Q: The target is a bacterial DUF3788 domain-containing protein: MTTENPERLIDKTETPTPERIEKHVGKRNYALWRALEEEIARRYPGVFEPDWLYGGKKHGWSLRYKKNRSFCTLIPEKNRFALCIVFGVEEQAKVETIKEELQPIVREQYDAAAVYHDGKWLLLGVSNKADLKDVLALLAIKRSPKIIK

The starting binder is a nanobody, numbered sequentially along its chain: QVQLVESGGGLVQPGGSLRLSCAASGSTFTVVSSGWYRQAPGKQRELVAHIDEGGDIDYADSVKGRFTISRDNAKNTVYLQMNSLKPEDTAVYYCNERRAPPPPGGGEYPPLTESWGQGTQVTVSS

In silico complex, binder last:
């Protein structure tokens, strides 16, 4: 029996609209979602064309940022959202150089993240500005931003 | 890392049948969905048929009743049975798969990976 995941957007009839995302993740979390999208666009102008993927009733809809390789995936969930980053071996070595700058909880989640044949799969919830800052630092490991602070 | 290899294309007369196969290798991730897409010269790639892990199937209106998608998990292969072929079915047919690793614990589902095959030509002409 297929189990539905009520935490995800699972209705396949329509690609998620901004209104559906906001309603599902909540106003506060949608503001963080938009801030992340805006920062990615600012730091990587013209690089990504994000694409929505539907994964059935268990995985639901997710928004993939990709050029040649995966950059990150944003996942709307009930009253929150998650971000997935997959780090290859070389990228994992680079994360080690910035780990002391990450929040302890993010560092713990990175260390515990599952490793598969294509890399280490970090799945983070984003619930505040500090999370967003850590996410952007981790994304810079995947691809150097055009805008440097 | 996932390699998808399509086979079974060719030249066939209108009204004929072909069975396309797409064999996957190179990953132990669970198949979440499989699909067939097609692209005729000068046209956009379009969905033909899609099947998800729960067995829910969608077809393009233009192929309903003529095409059947199926998946054999033991052989890691997805099929497209194409019957009553028409000249407008002429295209390169591409296999698509979306896969996910096992949940890492705590019940969270990771996002999907996506892979495309190289394509197989189907030509329907008299």
């Amino acid at each position: 029996m297929t189990t539905e995941n009520p935490e995800r957007l699972i209705d396949k009839t329509e690609t998620p609209t901004p209104e559906r995302i906001e309603k599902h993740v909540g106003k506060r979390n949608y503001a963080l979602w938009r801030a992340l999208e805006e920062e990615i666009a600012r730091r990587y102008p013209g690089v990504f064309e994000p694409d929505w993927l539907y994964g059935g009733k268990k995985h639901g809809w997710s928004l993939r940022y990709k050029k040649n390789r995966s950059f990150c995936t944003l996942i709307p969930e009930k009253n929150r959202f998650a971000l997935c980053i997959v780090f290859g071996v070389e990228e994992q070595a680079k994360v080690e150089t910035i780990k002391e700058e990450l929040q302890p909880i993010v560092r713990e989640q990175y260390d515990a993240a599952a490793v598969y044949h294509d890399g280490k799969w970090l799945l983070l919830g984003v619930s505040n500005k500090a999370d967003l800052k850590d996410v952007l630092a981790l994304l810079a490991i995947k691809r150097s931003p055009k805008i440097i602070k | 890392q996932v390699q998808l290899v399509e086979s079974g294309g060719g030249l066939v007369q209108p009204g004929g049948s072909l069975r396309l196969s797409c064999a996957a290798s190179g990953s132990t991730f669970t198949v979440v969905s499989s699909g067939w897409y097609r692209q005729a010269p000068g046209k956009q790639r379009e969905l033909v048929a899609h099947i998800d892990e729960g067995g829910d199937i969608d077809y393009a209106d233009s192929v309903k009743g003529r095409f059947t998608i199926s998946r054999d998990n033991a052989k890691n292969t997805v099929y497209l049975q194409m019957n009553s072929l028409k000249p407008e079915d002429t295209a390169v047919y591409y296999c698509n798969e979306r896969r996910a690793p096992p949940p890492p614990g705590g019940g969270e589902y990771p996002p999907l990976t996506e892979s495309w095959g190289q394509g197989t030509q189907v030509t329907v002409s008299s």

All structures and binding outcomes here are computed predictions, not measurements.

The first mutant changes glycine 54 to aspartate in CDR2, where the glycine only grazes target Thr2. For binding, is that an upgrade or a downgrade?

A: A predicted upgrade, and it becomes the baseline, the design that further changes build on. Asp54 only brushes target Lys57. Elsewhere, binder Glu108 gains a salt bridge to target Arg8 and binder Leu112 meets target Leu53, so the benefit may be indirect.

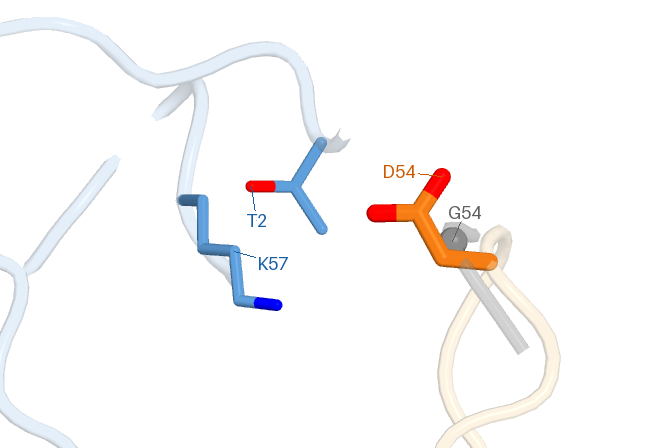
Glycine 54 to aspartate, with the old residue in gray, the new one in orange, and target Thr2 and Lys57 in blue. Dashes in these pictures mark polar contacts in a single prediction; the text counts only contacts that most of the models share.

Q: In CDR3, Leu112 rests against target Leu53, Gly55 and His59. Does changing leucine 112 to asparagine strengthen the binder's hold?

A: No, predicted binding gets much weaker, and no reliable bound arrangement emerges. Asparagine is close to leucine in size but polar, which suggests that this spot needs a nonpolar side chain.

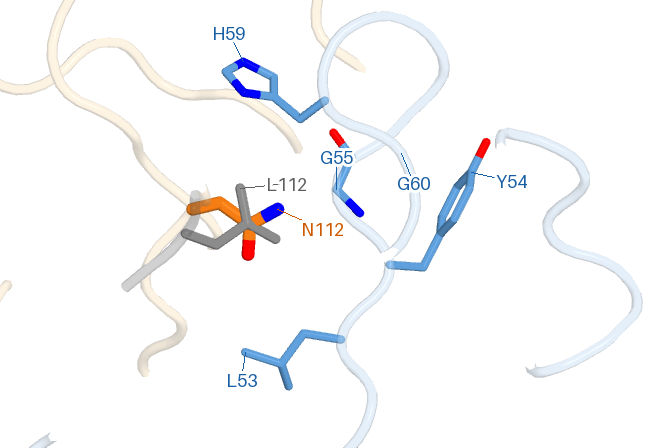
Leucine 112 to asparagine, with target Leu53, Gly55 and His59.

Q: Phe29 in CDR1 lies against target Tyr116, His117, Asp118 and Trp121. Would you expect phenylalanine 29 to isoleucine to help the binder engage?

A: No, it should hinder engagement severely. The binder can no longer be placed with confidence. Isoleucine is still hydrophobic, so this largely aromatic patch probably needs the reach or flat face of the ring.

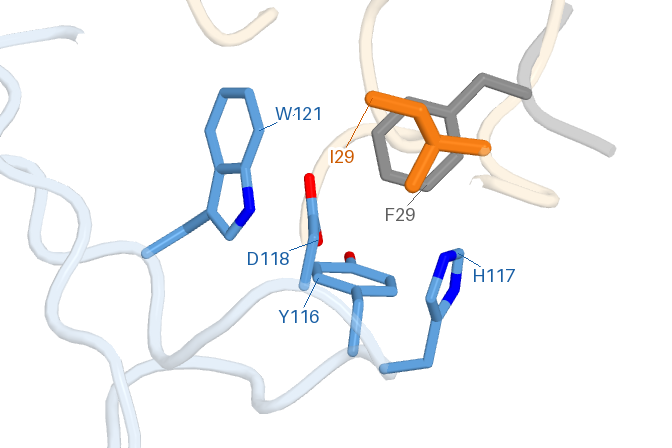
Phenylalanine 29 to isoleucine, with target Tyr116, His117, Asp118 and Trp121.

Q: Tyr109 in CDR3 contacts target Lys58 and His59, and its backbone hydrogen-bonds to target Arg8. Is tyrosine 109 to tryptophan an upgrade or a downgrade?

A: A predicted downgrade. Tryptophan keeps those contacts and adds target Asn5, while binder Glu108 loses its salt bridge to Arg8. The larger ring may fit less comfortably, though the contacts give no clear cause.

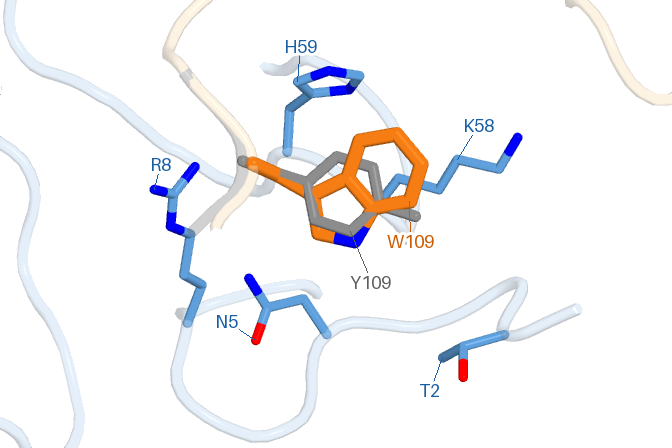
Tyrosine 109 to tryptophan, with target Asn5, Arg8, Lys58 and His59.

Q: Next to that tyrosine, binder Pro110 touches target Trp121. Does combining tyrosine 109 to serine with proline 110 to isoleucine strengthen the hold?

A: No, modelled binding gets weaker. Ser109 hydrogen-bonds to target Arg8 and Glu77 but gives up Lys58 and His59, while Ile110 leaves Trp121 and only skims Arg8 and His59. Lost packing is a plausible cause, but neither change can be blamed alone.

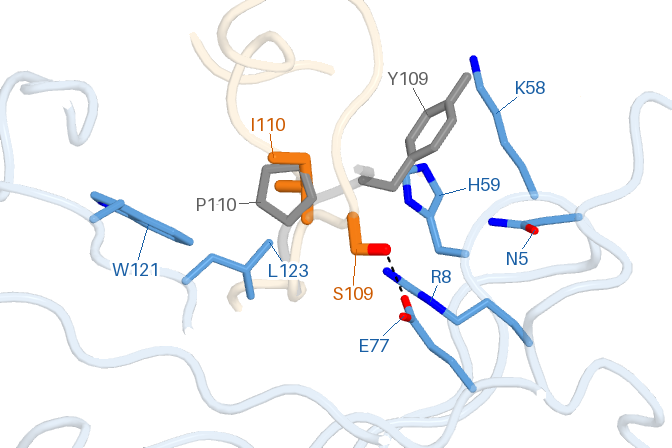
Tyrosine 109 to serine and proline 110 to isoleucine, with target Arg8, Lys58, His59, Glu77 and Trp121.

Q: Would you expect proline 110 to leucine alone, at that same contact with target Trp121, to help?

A: Yes, it should help, and this mutant becomes the baseline. Leu110 keeps Trp121 and also reaches target Tyr116 and Leu123, while binder Pro102 settles against Tyr116. Broader coverage of this hydrophobic surface seems to outweigh losing the salt bridge between binder Glu108 and target Arg8.

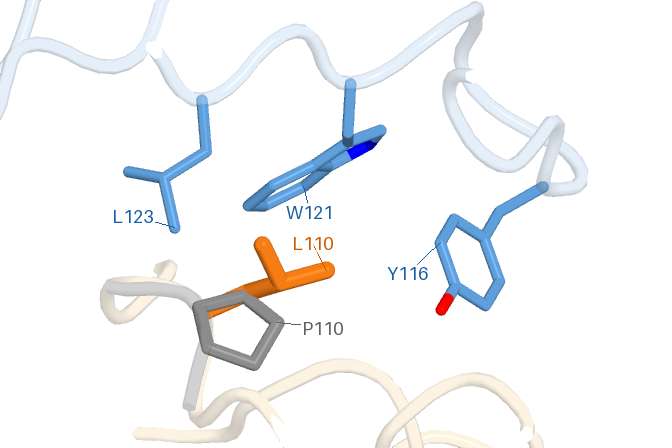
Proline 110 to leucine, with target Tyr116, Trp121 and Leu123.

Q: Pro101 in CDR3 also sits against target Tyr116 and Trp121. Is proline 101 to isoleucine an upgrade or a downgrade?

A: A large predicted downgrade, with no trustworthy model of the complex. Proline fits well against aromatic rings and restricts the backbone, so the change may cost both local fit and loop shape.

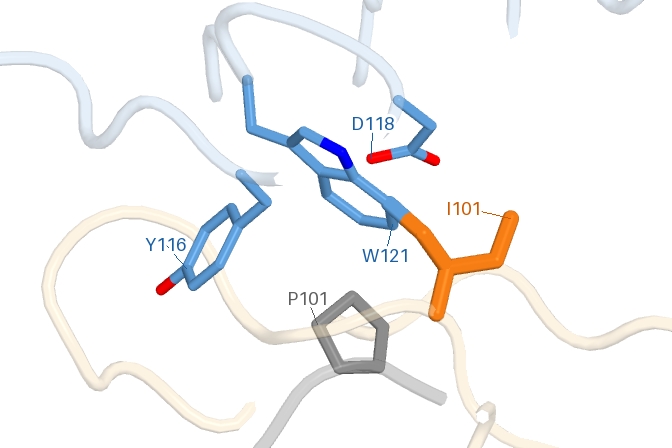
Proline 101 to isoleucine, with target Tyr116, Asp118 and Trp121.

Q: Binder Pro111 nestles among target Thr73, Ile75, Cys84 and Trp121, all on strands. Does proline 111 to phenylalanine tighten the grip?

A: No, computed binding is far weaker, and the binder's placement becomes uncertain. The likely reason is that this site suits a compact ring and has no room for phenylalanine.

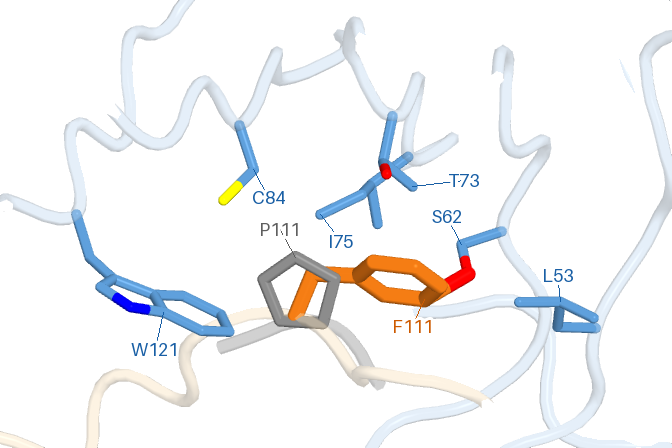
Proline 111 to phenylalanine, with target Thr73, Ile75, Cys84 and Trp121.

Q: Asp58 in CDR2 forms a salt bridge with target Lys12. Would you expect aspartate 58 to glycine to help engagement?

A: No, predicted engagement seems unaffected, and the baseline keeps aspartate. Glycine makes no consistent contact with the target, so the bridge appears to contribute little, as is common for charge pairs that compete with water.

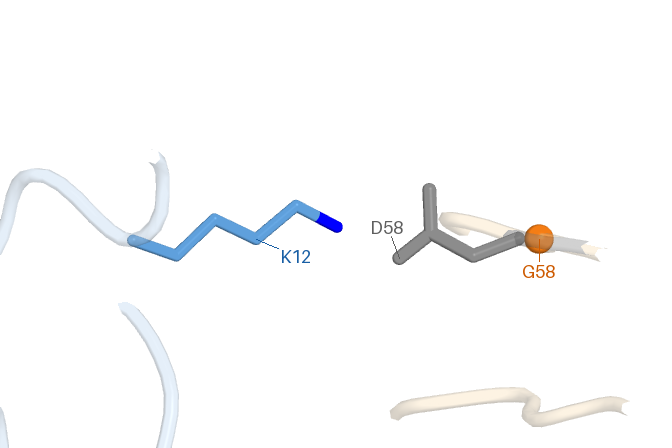
Aspartate 58 to glycine, with target Lys12.

Q: Back in the site formed by target Thr73, Ile75, Cys84 and Trp121, is proline 111 to asparagine an upgrade or a downgrade?

A: A steep downgrade in the prediction. Asn111 hydrogen-bonds to target Ser62 and Thr73 and still touches Ile75 and Cys84, but loses Trp121. Binder Leu112 also parts from target Leu53. The new bonds probably cannot repay the cost of burying an amide and giving up proline's rigidity.

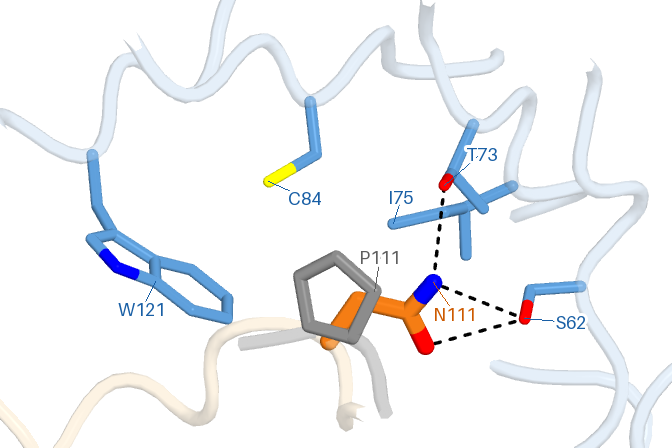
Proline 111 to asparagine, with target Ser62, Thr73, Ile75, Cys84 and Trp121.

Q: Ala100 in CDR3 touches target His59. Does alanine 100 to methionine strengthen the hold?

A: No, binding is predicted to weaken. Methionine reaches nothing beyond His59, and binder Val32 loses contact with target Gly55. The extra bulk may nudge the binder away from this target loop.

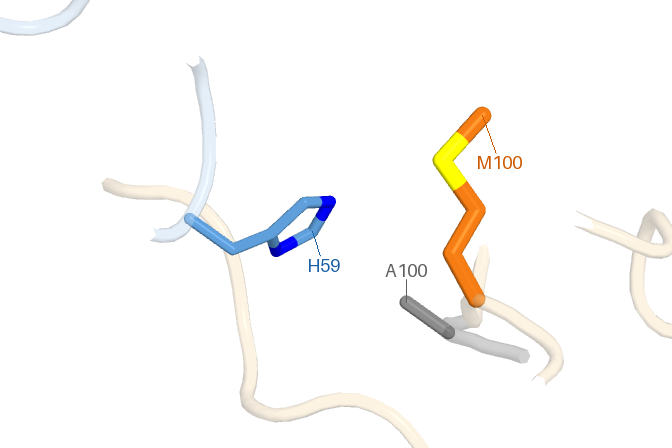
Alanine 100 to methionine, with target His59.

Q: In the baseline, Arg98 of CDR3 leans on target Leu53. Would you expect arginine 98 to phenylalanine to help?

A: No, it should hinder engagement. Phe98 still meets Leu53, but the binder shifts on the target and its Leu112 loses that same partner. A rigid ring may fit poorly where a flexible chain lay.

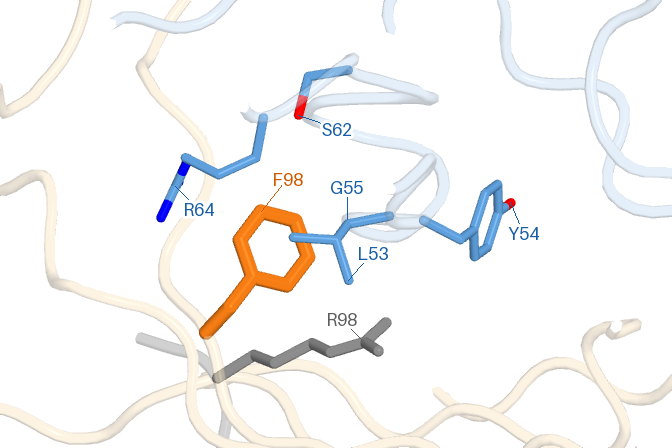
Arginine 98 to phenylalanine, with target Leu53, Tyr54 and Gly55.

Q: Tyrosine 109 to glycine removes the side chain lying against target Lys58 and His59. Is that an upgrade or a downgrade?

A: A computed downgrade. The backbone hydrogen bond to target Arg8 survives, but the packing goes. Binder Glu108 and Leu112 also lose target Leu123 and Leu53, respectively, suggesting that a side chain here helps steady the loop.

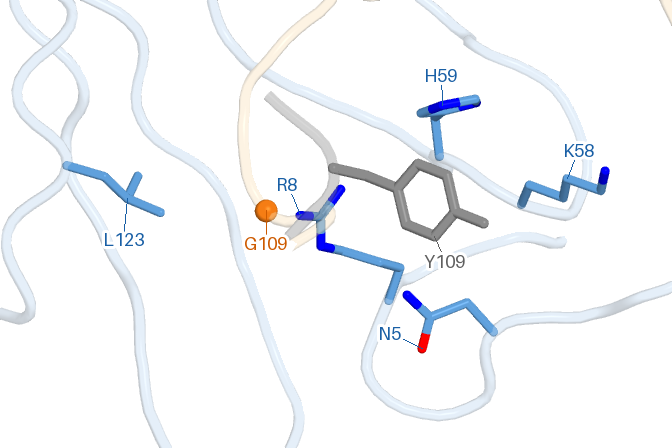
Tyrosine 109 to glycine, with target Arg8, Lys58, His59 and Leu123.

Q: Does leucine 112 to proline, at the contact with target Leu53, Gly55 and His59, strengthen the hold?

A: Yes, it strengthens predicted binding and joins the baseline. Pro112 keeps Leu53 and Gly55, though not His59. Binder Glu114 now reaches Leu53 too, and binder Asp54 forms a salt bridge with target Lys57. Unlike asparagine, proline keeps the position nonpolar, and it may also stiffen the loop in a useful shape.

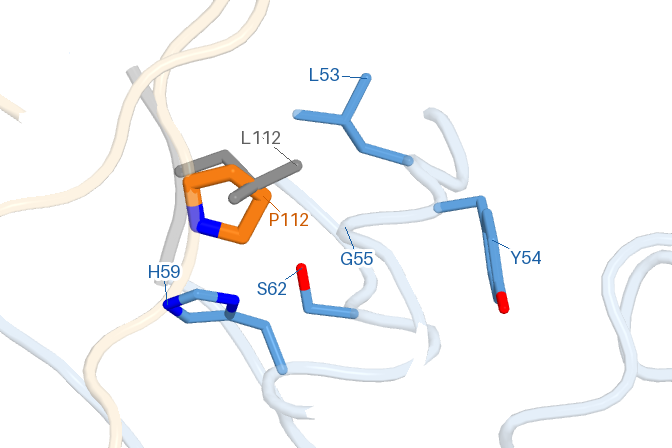
Leucine 112 to proline, with target Leu53, Gly55 and His59.

Q: Besides that bridge to Lys57, binder Asp54 now hydrogen-bonds to target Thr2. Would you expect aspartate 54 to asparagine to help?

A: No, modelled engagement is about the same, so the baseline stands. Asn54 has no stable target contact, which implies that aspartate's charge matters little. The earlier gain here may have come from replacing a flexible glycine.

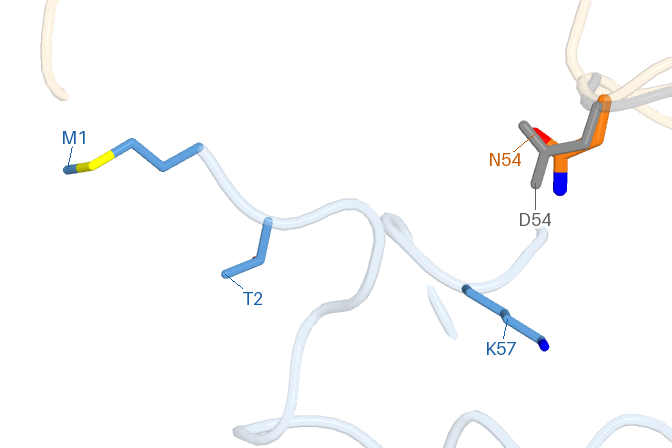
Aspartate 54 to asparagine, with target Met1, Thr2 and Lys57.

Q: In CDR2, Asp52 only grazes target Lys12, while Asp54 contacts target Thr2 and Lys57. Is aspartate 52 to tyrosine together with aspartate 54 to serine an upgrade or a downgrade?

A: A predicted upgrade, and both changes enter the baseline. Tyr52 lies against target Lys12 and Tyr54, while Ser54 finds no lasting partner. Binder Glu108 regains its bridge to target Arg8, and binder Pro112 loses target Gly55. The new aromatic packing could explain the gain, but the two changes cannot be judged separately.

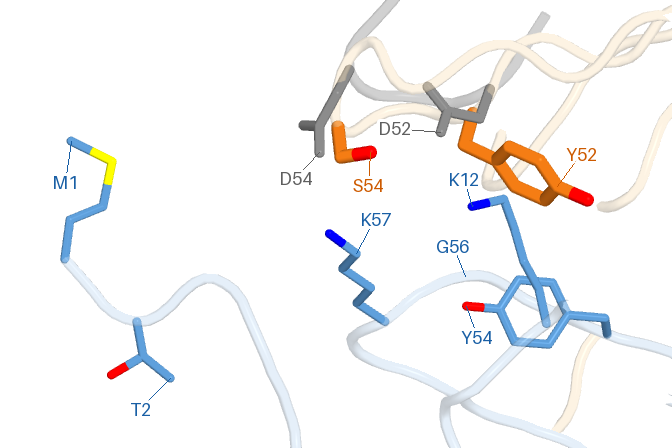
Aspartate 52 to tyrosine and aspartate 54 to serine, with target Thr2, Lys12, Tyr54 and Lys57.

Q: Binder Arg98 now touches target Leu53 and hydrogen-bonds to the backbone of target Tyr54. Does arginine 98 to tyrosine strengthen the hold?

A: No, binding is expected to weaken. Tyr98 keeps Leu53 but lacks the hydrogen bond, and binder Glu108 and Glu114 lose target Arg8 and Leu53, respectively. As with phenylalanine, a ring seems a poor substitute for arginine's long, flexible chain.

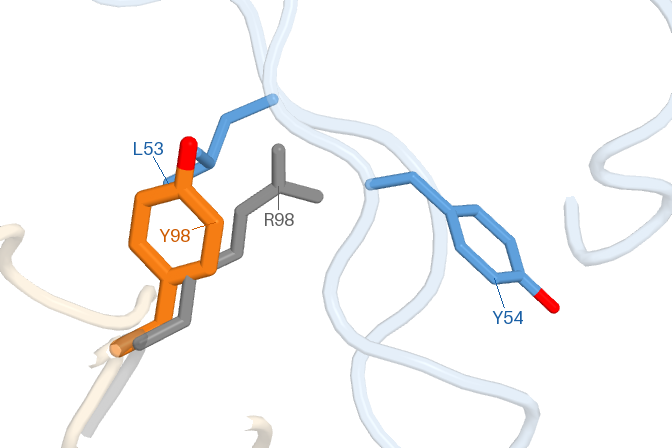
Arginine 98 to tyrosine, with target Leu53 and Tyr54.

Q: Binder Tyr109 still contacts target Lys58 and His59, with its backbone bonded to target Arg8. Would you expect tyrosine 109 to leucine to help?

A: No, engagement looks unchanged in the prediction, and tyrosine stays. Leucine preserves all those contacts, although binder Glu108 loses its bridge to Arg8. Set beside glycine and tryptophan, this suggests that suitable bulk matters more here than an aromatic ring.

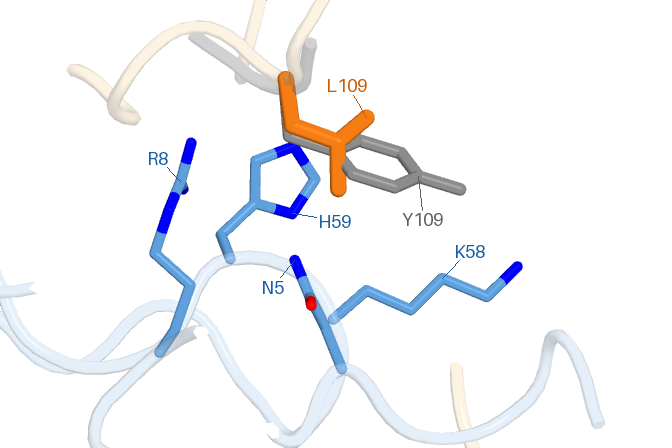
Tyrosine 109 to leucine, with target Arg8, Lys58 and His59.

Q: Which design comes out best overall?

A: The one carrying aspartate 52 to tyrosine, glycine 54 to serine (by way of aspartate), proline 110 to leucine and leucine 112 to proline. Its predicted binding is far better than the starting design's, and its interface is modelled with confidence.

Its sequence is: QVQLVESGGGLVQPGGSLRLSCAASGSTFTVVSSGWYRQAPGKQRELVAHIYESGDIDYADSVKGRFTISRDNAKNTVYLQMNSLKPEDTAVYYCNERRAPPPPGGGEYLPPTESWGQGTQVTVSS

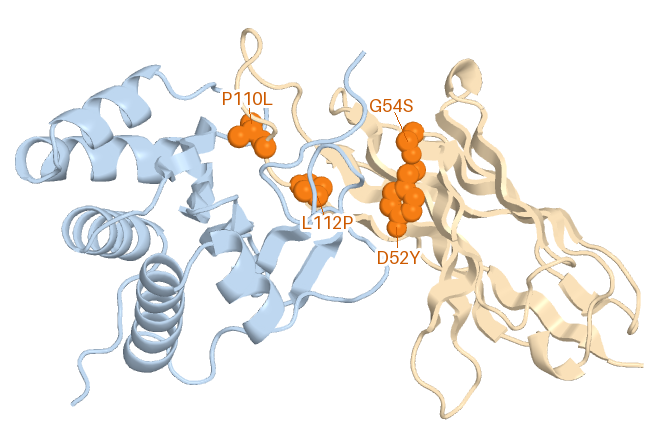
The whole final complex, with the target in pale blue, the binder in pale orange and the side chains that differ from the start as orange spheres.

Q: What does this target want from a binder?

A: The predictions favor closely fitted nonpolar packing, mostly from CDR3 and centered on target Trp121 and Tyr116. On the binder, that means an aromatic ring at 29, proline at 101, and a leucine at 110 that extends to target Leu123. They also favor compact prolines at 111, against target Thr73, Ile75, Cys84 and Trp121, and at 112, against target Leu53.

Around that core, they prefer arginine at binder position 98, a small side chain at 100, and tyrosine or leucine at 109 to cover target Lys58 and His59. In CDR2, Tyr52 and Ser54 are favored as a pair, while the salt bridges from positions 54 and 58 appear dispensable.

The largest predicted penalties come from putting polar asparagine at 111 or 112, a bulky ring at 111, or isoleucine in place of Phe29 or Pro101. Aromatics at 98, a long side chain at 100, and either extreme of size at 109 are also best avoided.